The target is the polyhydroxyalkanoic acid system protein from Ferrimonas.

Target sequence: MASIYIERLHQLEPQQLQTMVRDVAENLEQEYQLRFKFDGDDIQFRRSGARGELRALSDKVIISMELSMLFRPLAGSIHRAIEQRLDQLLD

Starting nanobody, numbered sequentially along the chain: QLQLVESGGGLVQAGGSMRLSCAASGSVSGYVVGWHRQAPGKQRELVAAIFSRTMGYDDSVKGRFTISRDNTKNTVYLQMNSLKVEDTAVYYCARLDEDDDDKLYWGQGTQVTVSS

Here is the predicted structure of the unmutated complex.
Amino acid sequence: MASIYIERLHQLEPQQLQTMVRDVAENLEQEYQLRFKFDGDDIQFRRSGARGELRALSDKVIISMELSMLFRPLAGSIHRAIEQRLDQLLD
Amino acid sequence: QLQLVESGGGLVQAGGSMRLSCAASGSVSGYVVGWHRQAPGKQRELVAAIFSRTMGYDDSVKGRFTISRDNTKNTVYLQMNSLKVEDTAVYYCARLDEDDDDKLYWGQGTQVTVSS
Repeated sequence: MASIYIERLHQLEPQQLQTMVRDVAENLEQEYQLRFKFDGDDIQFRRSGARGELRALSDKVIISMELSMLFRPLAGSIHRAIEQRLDQLLD
Repeated sequence: QLQLVESGGGLVQAGGSMRLSCAASGSVSGYVVGWHRQAPGKQRELVAAIFSRTMGYDDSVKGRFTISRDNTKNTVYLQMNSLKVEDTAVYYCARLDEDDDDKLYWGQGTQVTVSS
């Protein structure tokens, strides 16, 4: 099983943070078919072969994912894609 | 029931190229599809996978193998270049089940033999 862990600091106001995390979630759903649900300020991601969460904290966002089976060779590419999207949105 | 049929295998000299096809009886769009191989006396190993526009490869084949997909034909390909004798194996395609992440649909395999 492969895992993804990404942490980024931010100085966003709460409403800006919510907009950013929704953008990330929608991008992951469109690109990787990860269905998402808000759990308070956080997001839970799910699909066959992959599951994860986004934790939206006052000073950082944390994305963690568990990948199984055929996703293993894709993990590095997915990790980099998520990092690039976060860096774009937090810039 | 999803059926996967591999084709394109055969005998090739080292340094040569070969393209394998995995024809599916159903959609491959929106699914994780991978190529595995099993050499005699060895465990089956995943060598490449494709999902959406994302592709991934085992280190042993990076730069030599390319996975691709044609959604209109429900077919996934493995282009193998710069073949080595150690690439000799039965190659299988597999698709991950939509709901059960412990379930793979497997093809019957196609033999690739690389001679020196």

All structures and binding changes here are computed predictions, not measurements.

## Candidate 1: I50V and L104M

The binder's I50, in CDR2, grazes target L74, while L104 in CDR3 rests against target M69 and L70. With I50V and L104M, predicted binding appears diminished. No reliable pose emerges to show which substitution is responsible, and the starting design remains the running best.

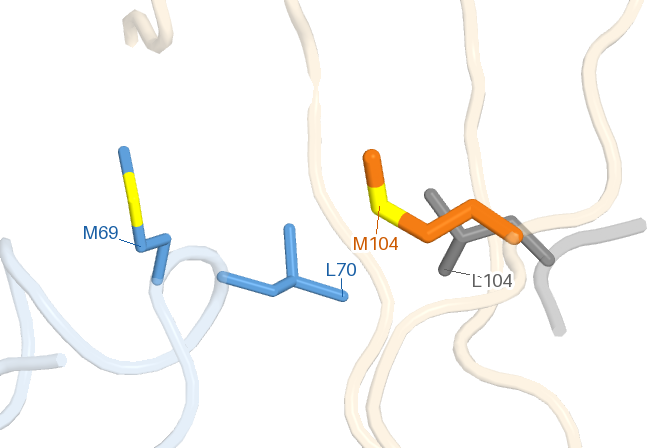
L104M beside target M69 and L70, with the old side chain gray, the new one orange and target residues blue. These views use one predicted model apiece and draw its polar contacts as dashes; the text goes by what most predictions agree on, which may be fewer bonds.

## Candidate 2: G56L and D100G

G56 in CDR2 sits at the edge of target P73 and L74, and D100 in CDR3 brushes target S48. The prediction places G56L with D100G below the running best. The pose is uncertain, though crowding by leucine or a floppier CDR3 could contribute.

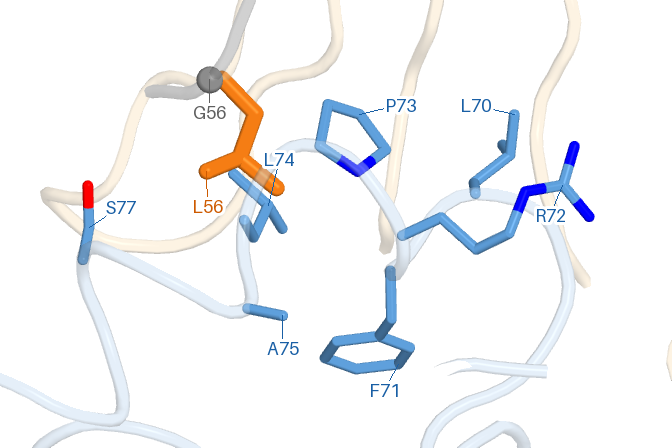
G56L, laid onto the earlier design's pose, near target P73, L74 and their neighbors.

## Candidate 3: V32A and L96D

V32 in CDR1 lies against target L70 and F71, and L96 in CDR3 also meets F71. The V32A and L96D variant's predicted engagement likely intensifies, making it the running best. A32 keeps both of valine's partners and D96 forms a salt bridge with target R47, while binder A49 loses target L74. Either the smaller side chain or the charge pair could account for the gain.

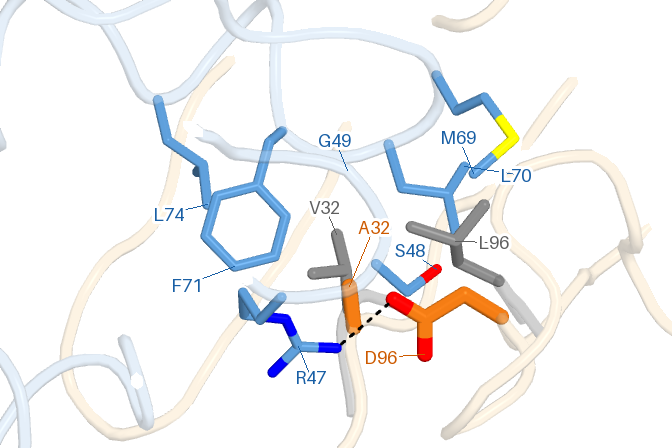
L96D and V32A with target residues including R47, L70 and F71.

## Candidate 4: T54N and G56A

In CDR2, T54 hydrogen-bonds to target Y32 and nestles against Y32 and L74, while G56 skims target P73 and L74. With T54N and G56A, modelled binding appears greatly diminished. There is no dependable pose, but asparagine lacks threonine's methyl group and alanine restricts the backbone more than glycine, so either might disturb the fit.

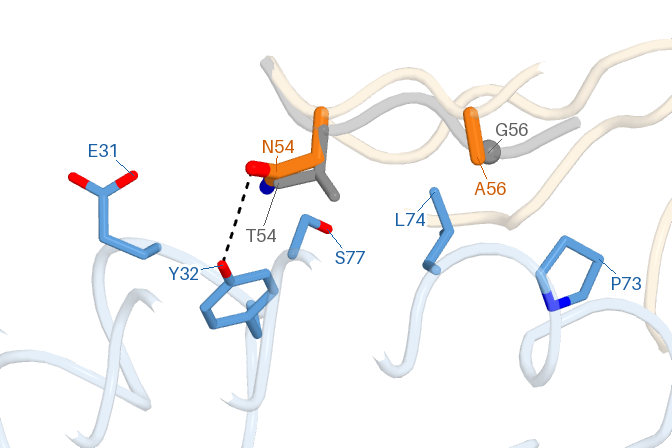
T54N and G56A near target Y32, P73 and L74.

## Candidate 5: D102E

D102 in CDR3 makes only glancing contact with target M69. The prediction puts D102E about level with the running best, and it is not kept. Glutamate finds no stable partner, while the backbone of binder G30 gains a hydrogen bond to target Q33. Preserving the negative charge may make the extra length tolerable.

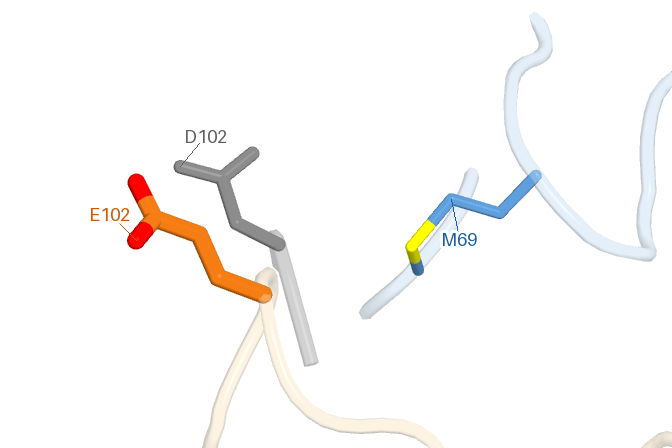
D102E beside target M69.

## Candidate 6: A94G

A94, at the base of CDR3, just reaches target L70. The A94G variant's predicted engagement likely fades. Glycine remains marginally in touch with L70, and binder D100 gains a backbone hydrogen bond to target S48, so the contacts do not explain the decline.

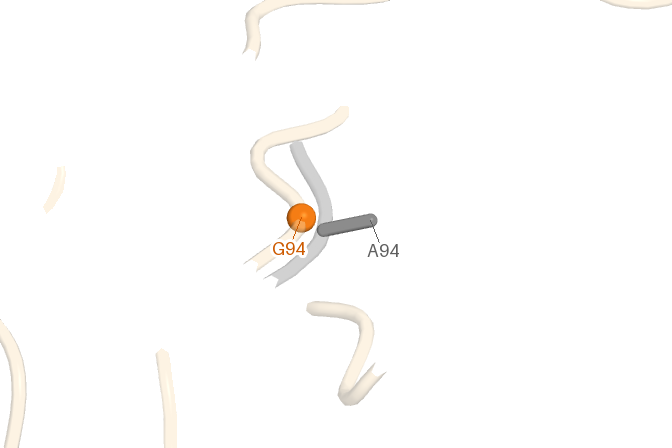
A94G, with no target residue close enough to draw.

## Candidate 7: D102L

Leucine now replaces the CDR3 aspartate that grazes target M69. In the presence of D102L, predicted binding appears sharply reduced, and no trustworthy pose results. Since glutamate is tolerated here, the loss of negative charge is a plausible cause.

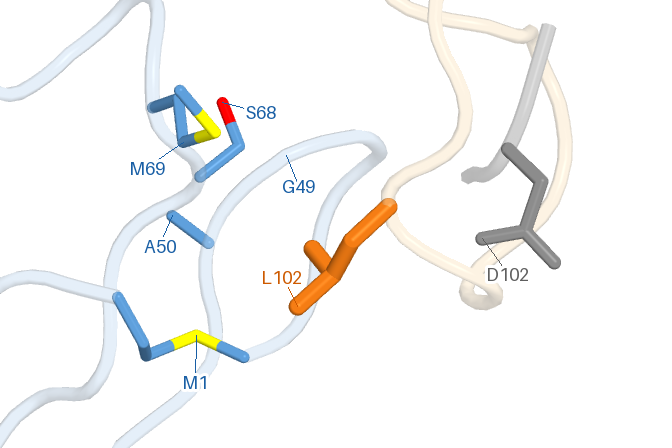
D102L near target G49, S68 and M69.

## Candidate 8: D96L

D96L returns leucine to the CDR3 position that forms a salt bridge with target R47. The prediction places it above the running best, and it is carried forward. Leucine fits against target S48, M69, L70 and F71, suggesting that covering this largely hydrophobic patch is worth more than the charge pair. The backbones of binder G30 and D97 also gain hydrogen bonds to target Q33 and R47, respectively.

Only V32A now separates the running best from the start, so that substitution is favorable on its own.

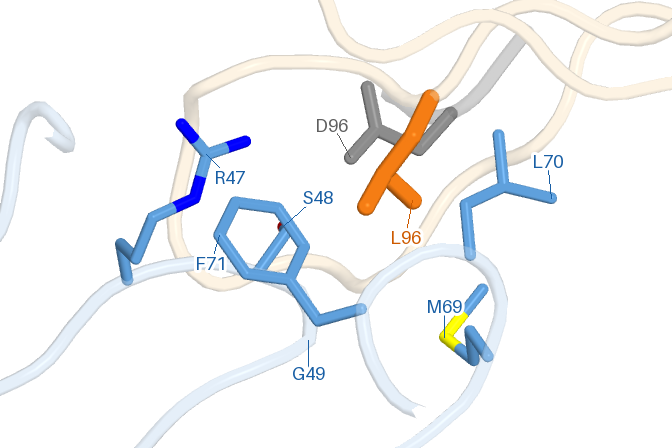
D96L among target R47, S48, M69, L70 and F71.

## Candidate 9: A49M

The small A49 in CDR2 sits against target L70. The A49M variant's modelled engagement likely fades steeply. Methionine reaches target L70, F71, P73 and L74, but binder G30 and D97 lose their backbone hydrogen bonds, and L96 loses target M69. The added bulk may push the rest of the interface out of position.

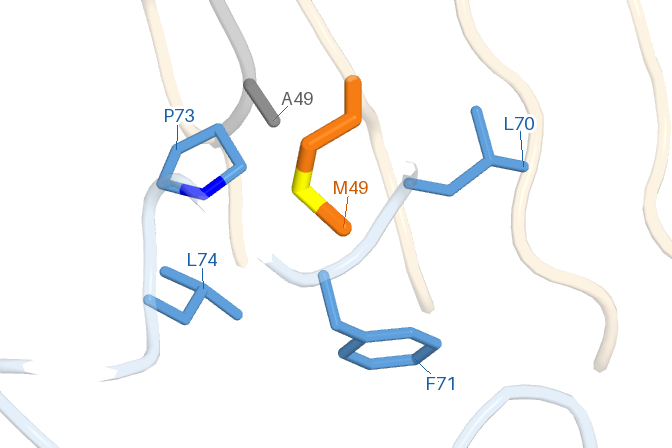
A49M against target L70, F71, P73 and L74.

## Candidate 10: D102H

In the current running best, binder D102 is well connected: it forms a salt bridge with target R51, hydrogen-bonds to S48 and G49, and leans on M69. With D102H, predicted binding appears weaker. Histidine retains only a faint contact with M69, and several backbone hydrogen bonds elsewhere disappear. This again suggests a preference for an acidic side chain.

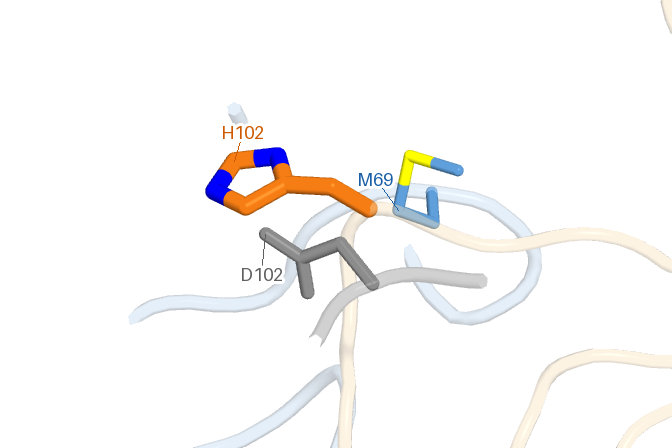
D102H beside target M69, with the old binder laid onto the new pose.

## Candidate 11: F51I and T54N

In CDR2, F51 lies against target Y32, Q33 and F71, and T54 against target L74. The prediction ranks F51I with T54N below the running best. I51 contacts target F71 and L74, while N54 meets target Y32 and L74 and hydrogen-bonds to the E31 backbone. That bond may not repay the loss of an aromatic ring, though the two effects cannot be separated.

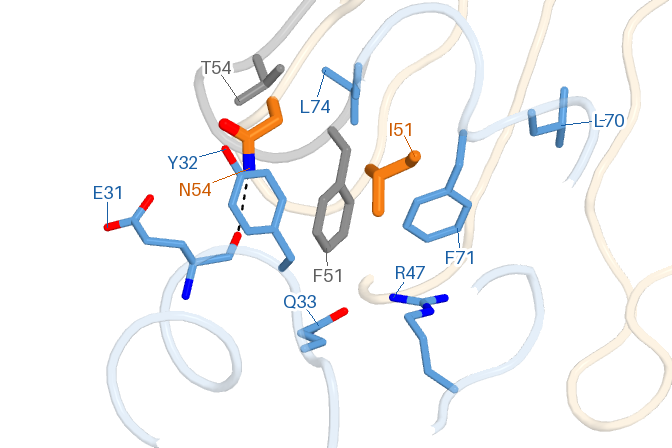
F51I and T54N near target E31, Y32, F71 and L74.

## Candidate 12: A32G

A32 in CDR1 tucks against target L70 and F71. The A32G variant's predicted engagement likely falls a long way, and its pose is unresolved. Alanine outranks both valine and glycine, so a single methyl group probably fills this space without crowding it.

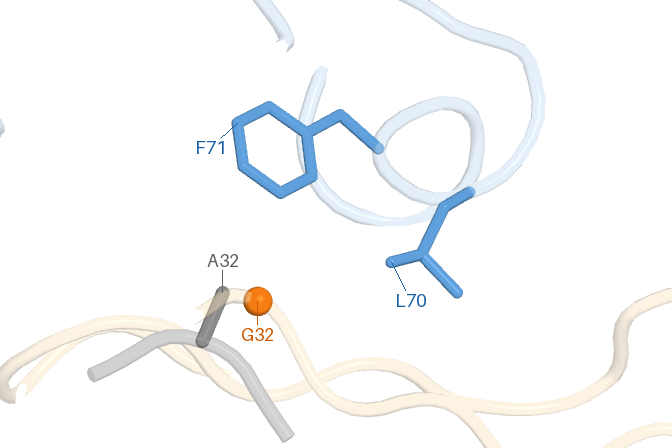
A32G beside target L70 and F71.

## Candidate 13: F51W

F51W enlarges the CDR2 ring that touches target Y32, Q33 and F71. In its presence, computed binding appears much diminished. Tryptophan hydrogen-bonds to the target's Y32 backbone and extends to residues including L34, A50 and I78, but binder G30, A49 and L96 each lose a partner. As with A49M, extra bulk seems to reseat the binder unfavorably.

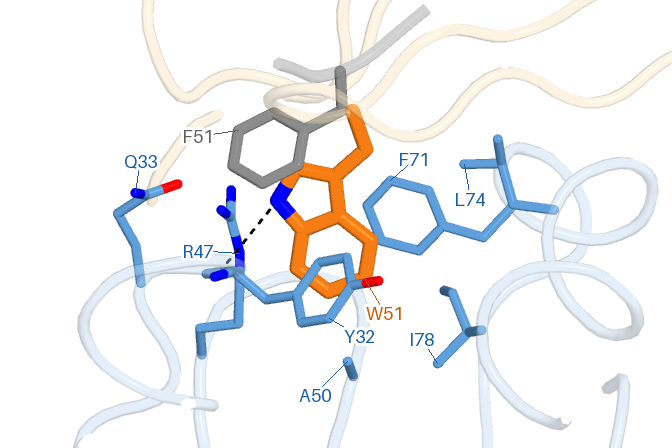
F51W among target Y32, R47, A50, F71 and I78.

## Candidate 14: G34R and D101I

G34 in CDR1 grazes target L70, and the backbone of D101 in CDR3 hydrogen-bonds to target S48. The prediction puts G34R with D101I far below the running best. Without a reliable pose the cause stays open: arginine may not fit beside L70, or the loop may miss its aspartate.

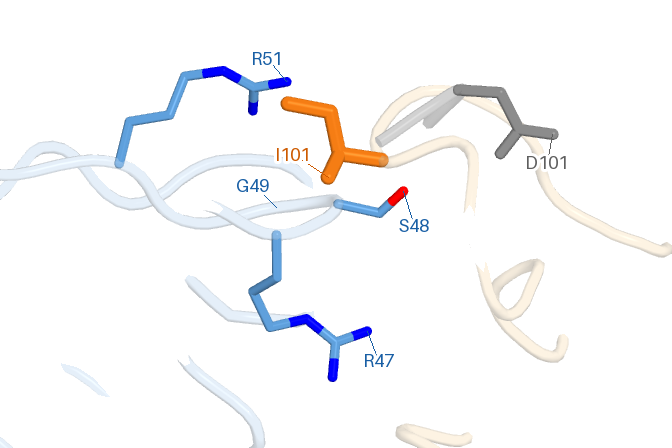
D101I, laid onto the earlier design's pose, near target R47, S48, G49 and R51.

## Candidate 15: L96T and D97S

In CDR3, L96 covers target S48, M69, L70 and F71, and the D97 backbone bonds to target R47. The L96T and D97S variant's predicted engagement likely weakens greatly. Threonine keeps only L70, and serine scarcely reaches S48. Lost hydrophobic coverage is a reasonable explanation, although D97S may share the blame.

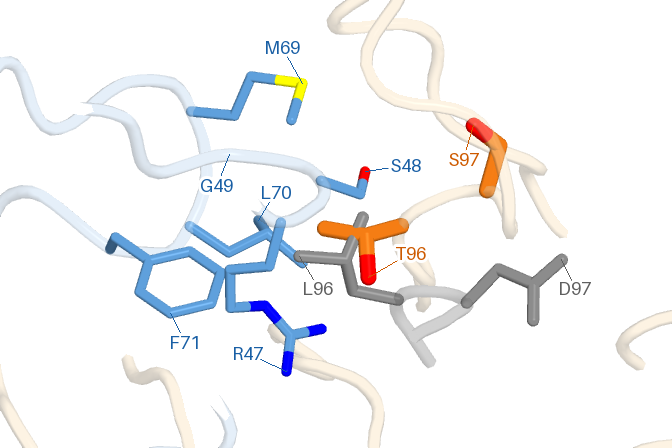
L96T and D97S near target R47, S48, L70 and F71.

## Candidate 16: D97L and K103S

Binder D97 holds target R47 through a backbone hydrogen bond, while K103, further along CDR3, brushes target S48. With D97L and K103S, predicted binding appears essentially unaffected, and neither is kept. Neither new residue makes a lasting contact. Binder D99 gains a salt bridge to target R35 as D100 loses one to target R46, perhaps an even trade.

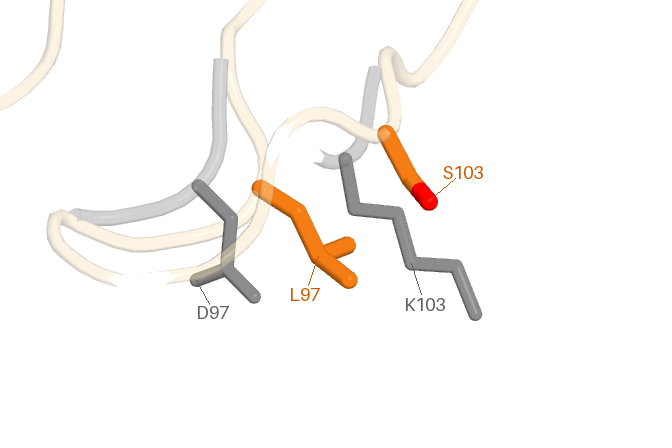
D97L and K103S, with no target residue close enough to draw.

## Candidate 17: D97L and E98Y

D97L now comes with a substitution at neighboring E98, which lightly touches target Q33, R35, R47 and S48. The prediction places D97L with E98Y far below the running best. L97 keeps the backbone bond to R47 and Y98 rests on Q33, but binder D100 loses its salt bridge to target R46 and D102 leaves target M69. Because D97L is tolerated alongside K103S, suspicion falls on the bulky, uncharged tyrosine, though it is not tested alone.

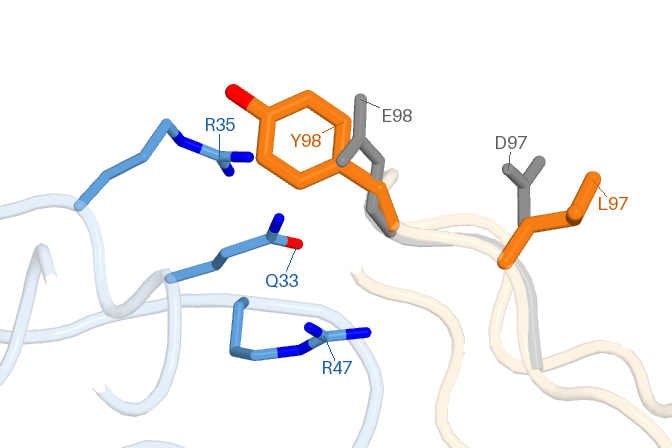
E98Y and D97L near target Q33, R35 and R47.

## Candidate 18: T54F and E98D

T54 in CDR2 rests on target L74, and E98 in CDR3 skirts target Q33, R35, R47 and S48. The T54F and E98D variant's predicted engagement likely intensifies greatly, and it becomes the running best.

F54 spreads across the target's helical residues Y32, L74, S77, I78 and A81, a mostly nonpolar surface suited to an aromatic ring. D98 settles against target Q33, and the backbones of binder D98 and D99 bond to target R35. Both the broader packing and the shorter acid may contribute.

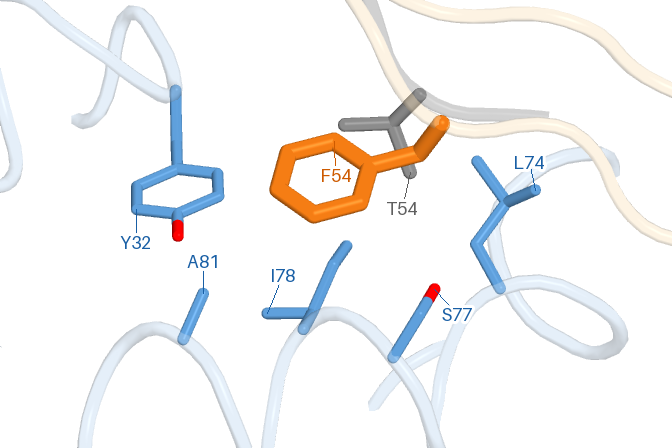
T54F against target Y32, L74, S77, I78 and A81.

## Candidate 19: A32V and D97S

A32 in CDR1 contacts target L70 and F71, and D97 in CDR3 makes its backbone bond to target R47. With A32V and D97S, modelled binding appears diminished. Valine keeps the same partners and serine's backbone bonds to target S48 instead, while binder G30 loses target Q33 and F54 loses target L74. This fits the earlier preference for alanine, though D97S may also matter.

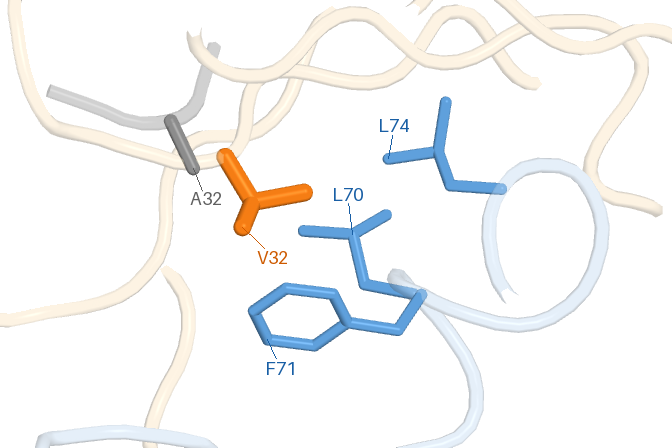
A32V beside target L70, F71 and L74.

## The resulting design

Candidate 18 is the overall best, carrying V32A, T54F and E98D. Its interface is confidently modelled, and its predicted binding ranks far above that of the start.

Its sequence is: QLQLVESGGGLVQAGGSMRLSCAASGSVSGYAVGWHRQAPGKQRELVAAIFSRFMGYDDSVKGRFTISRDNTKNTVYLQMNSLKVEDTAVYYCARLDDDDDDKLYWGQGTQVTVSS

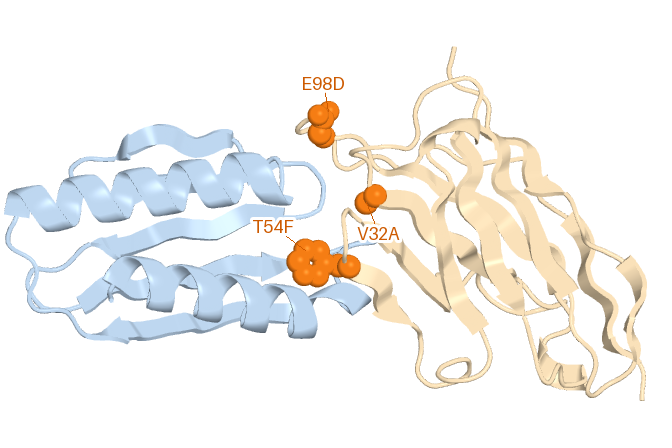
The whole final complex, with the target pale blue, the binder pale orange and side chains that differ from the start as orange spheres.

## What this target wants

The predictions favor a closely fitted hydrophobic cover for the target's M69, L70 and F71 loop. The binder supplies it with leucines at 46, 96 and 104, small alanines at 32 and 49, and phenylalanine at 51. Another phenylalanine at 54, favored together with E98D, extends that cover onto the target's helices.

They also favor an acidic CDR3. The binder's aspartates from 97 to 102 face target R35, R46, R47, S48 and R51, using backbone hydrogen bonds as well as salt bridges. Position 102 does best with aspartate or glutamate.

The substitutions to avoid are those that add bulk at binder positions 49 or 51, put glycine at 32 or 94, make 96 polar, or remove the charge at 102. Touching more of the target is not enough if the rest of the interface shifts to make room.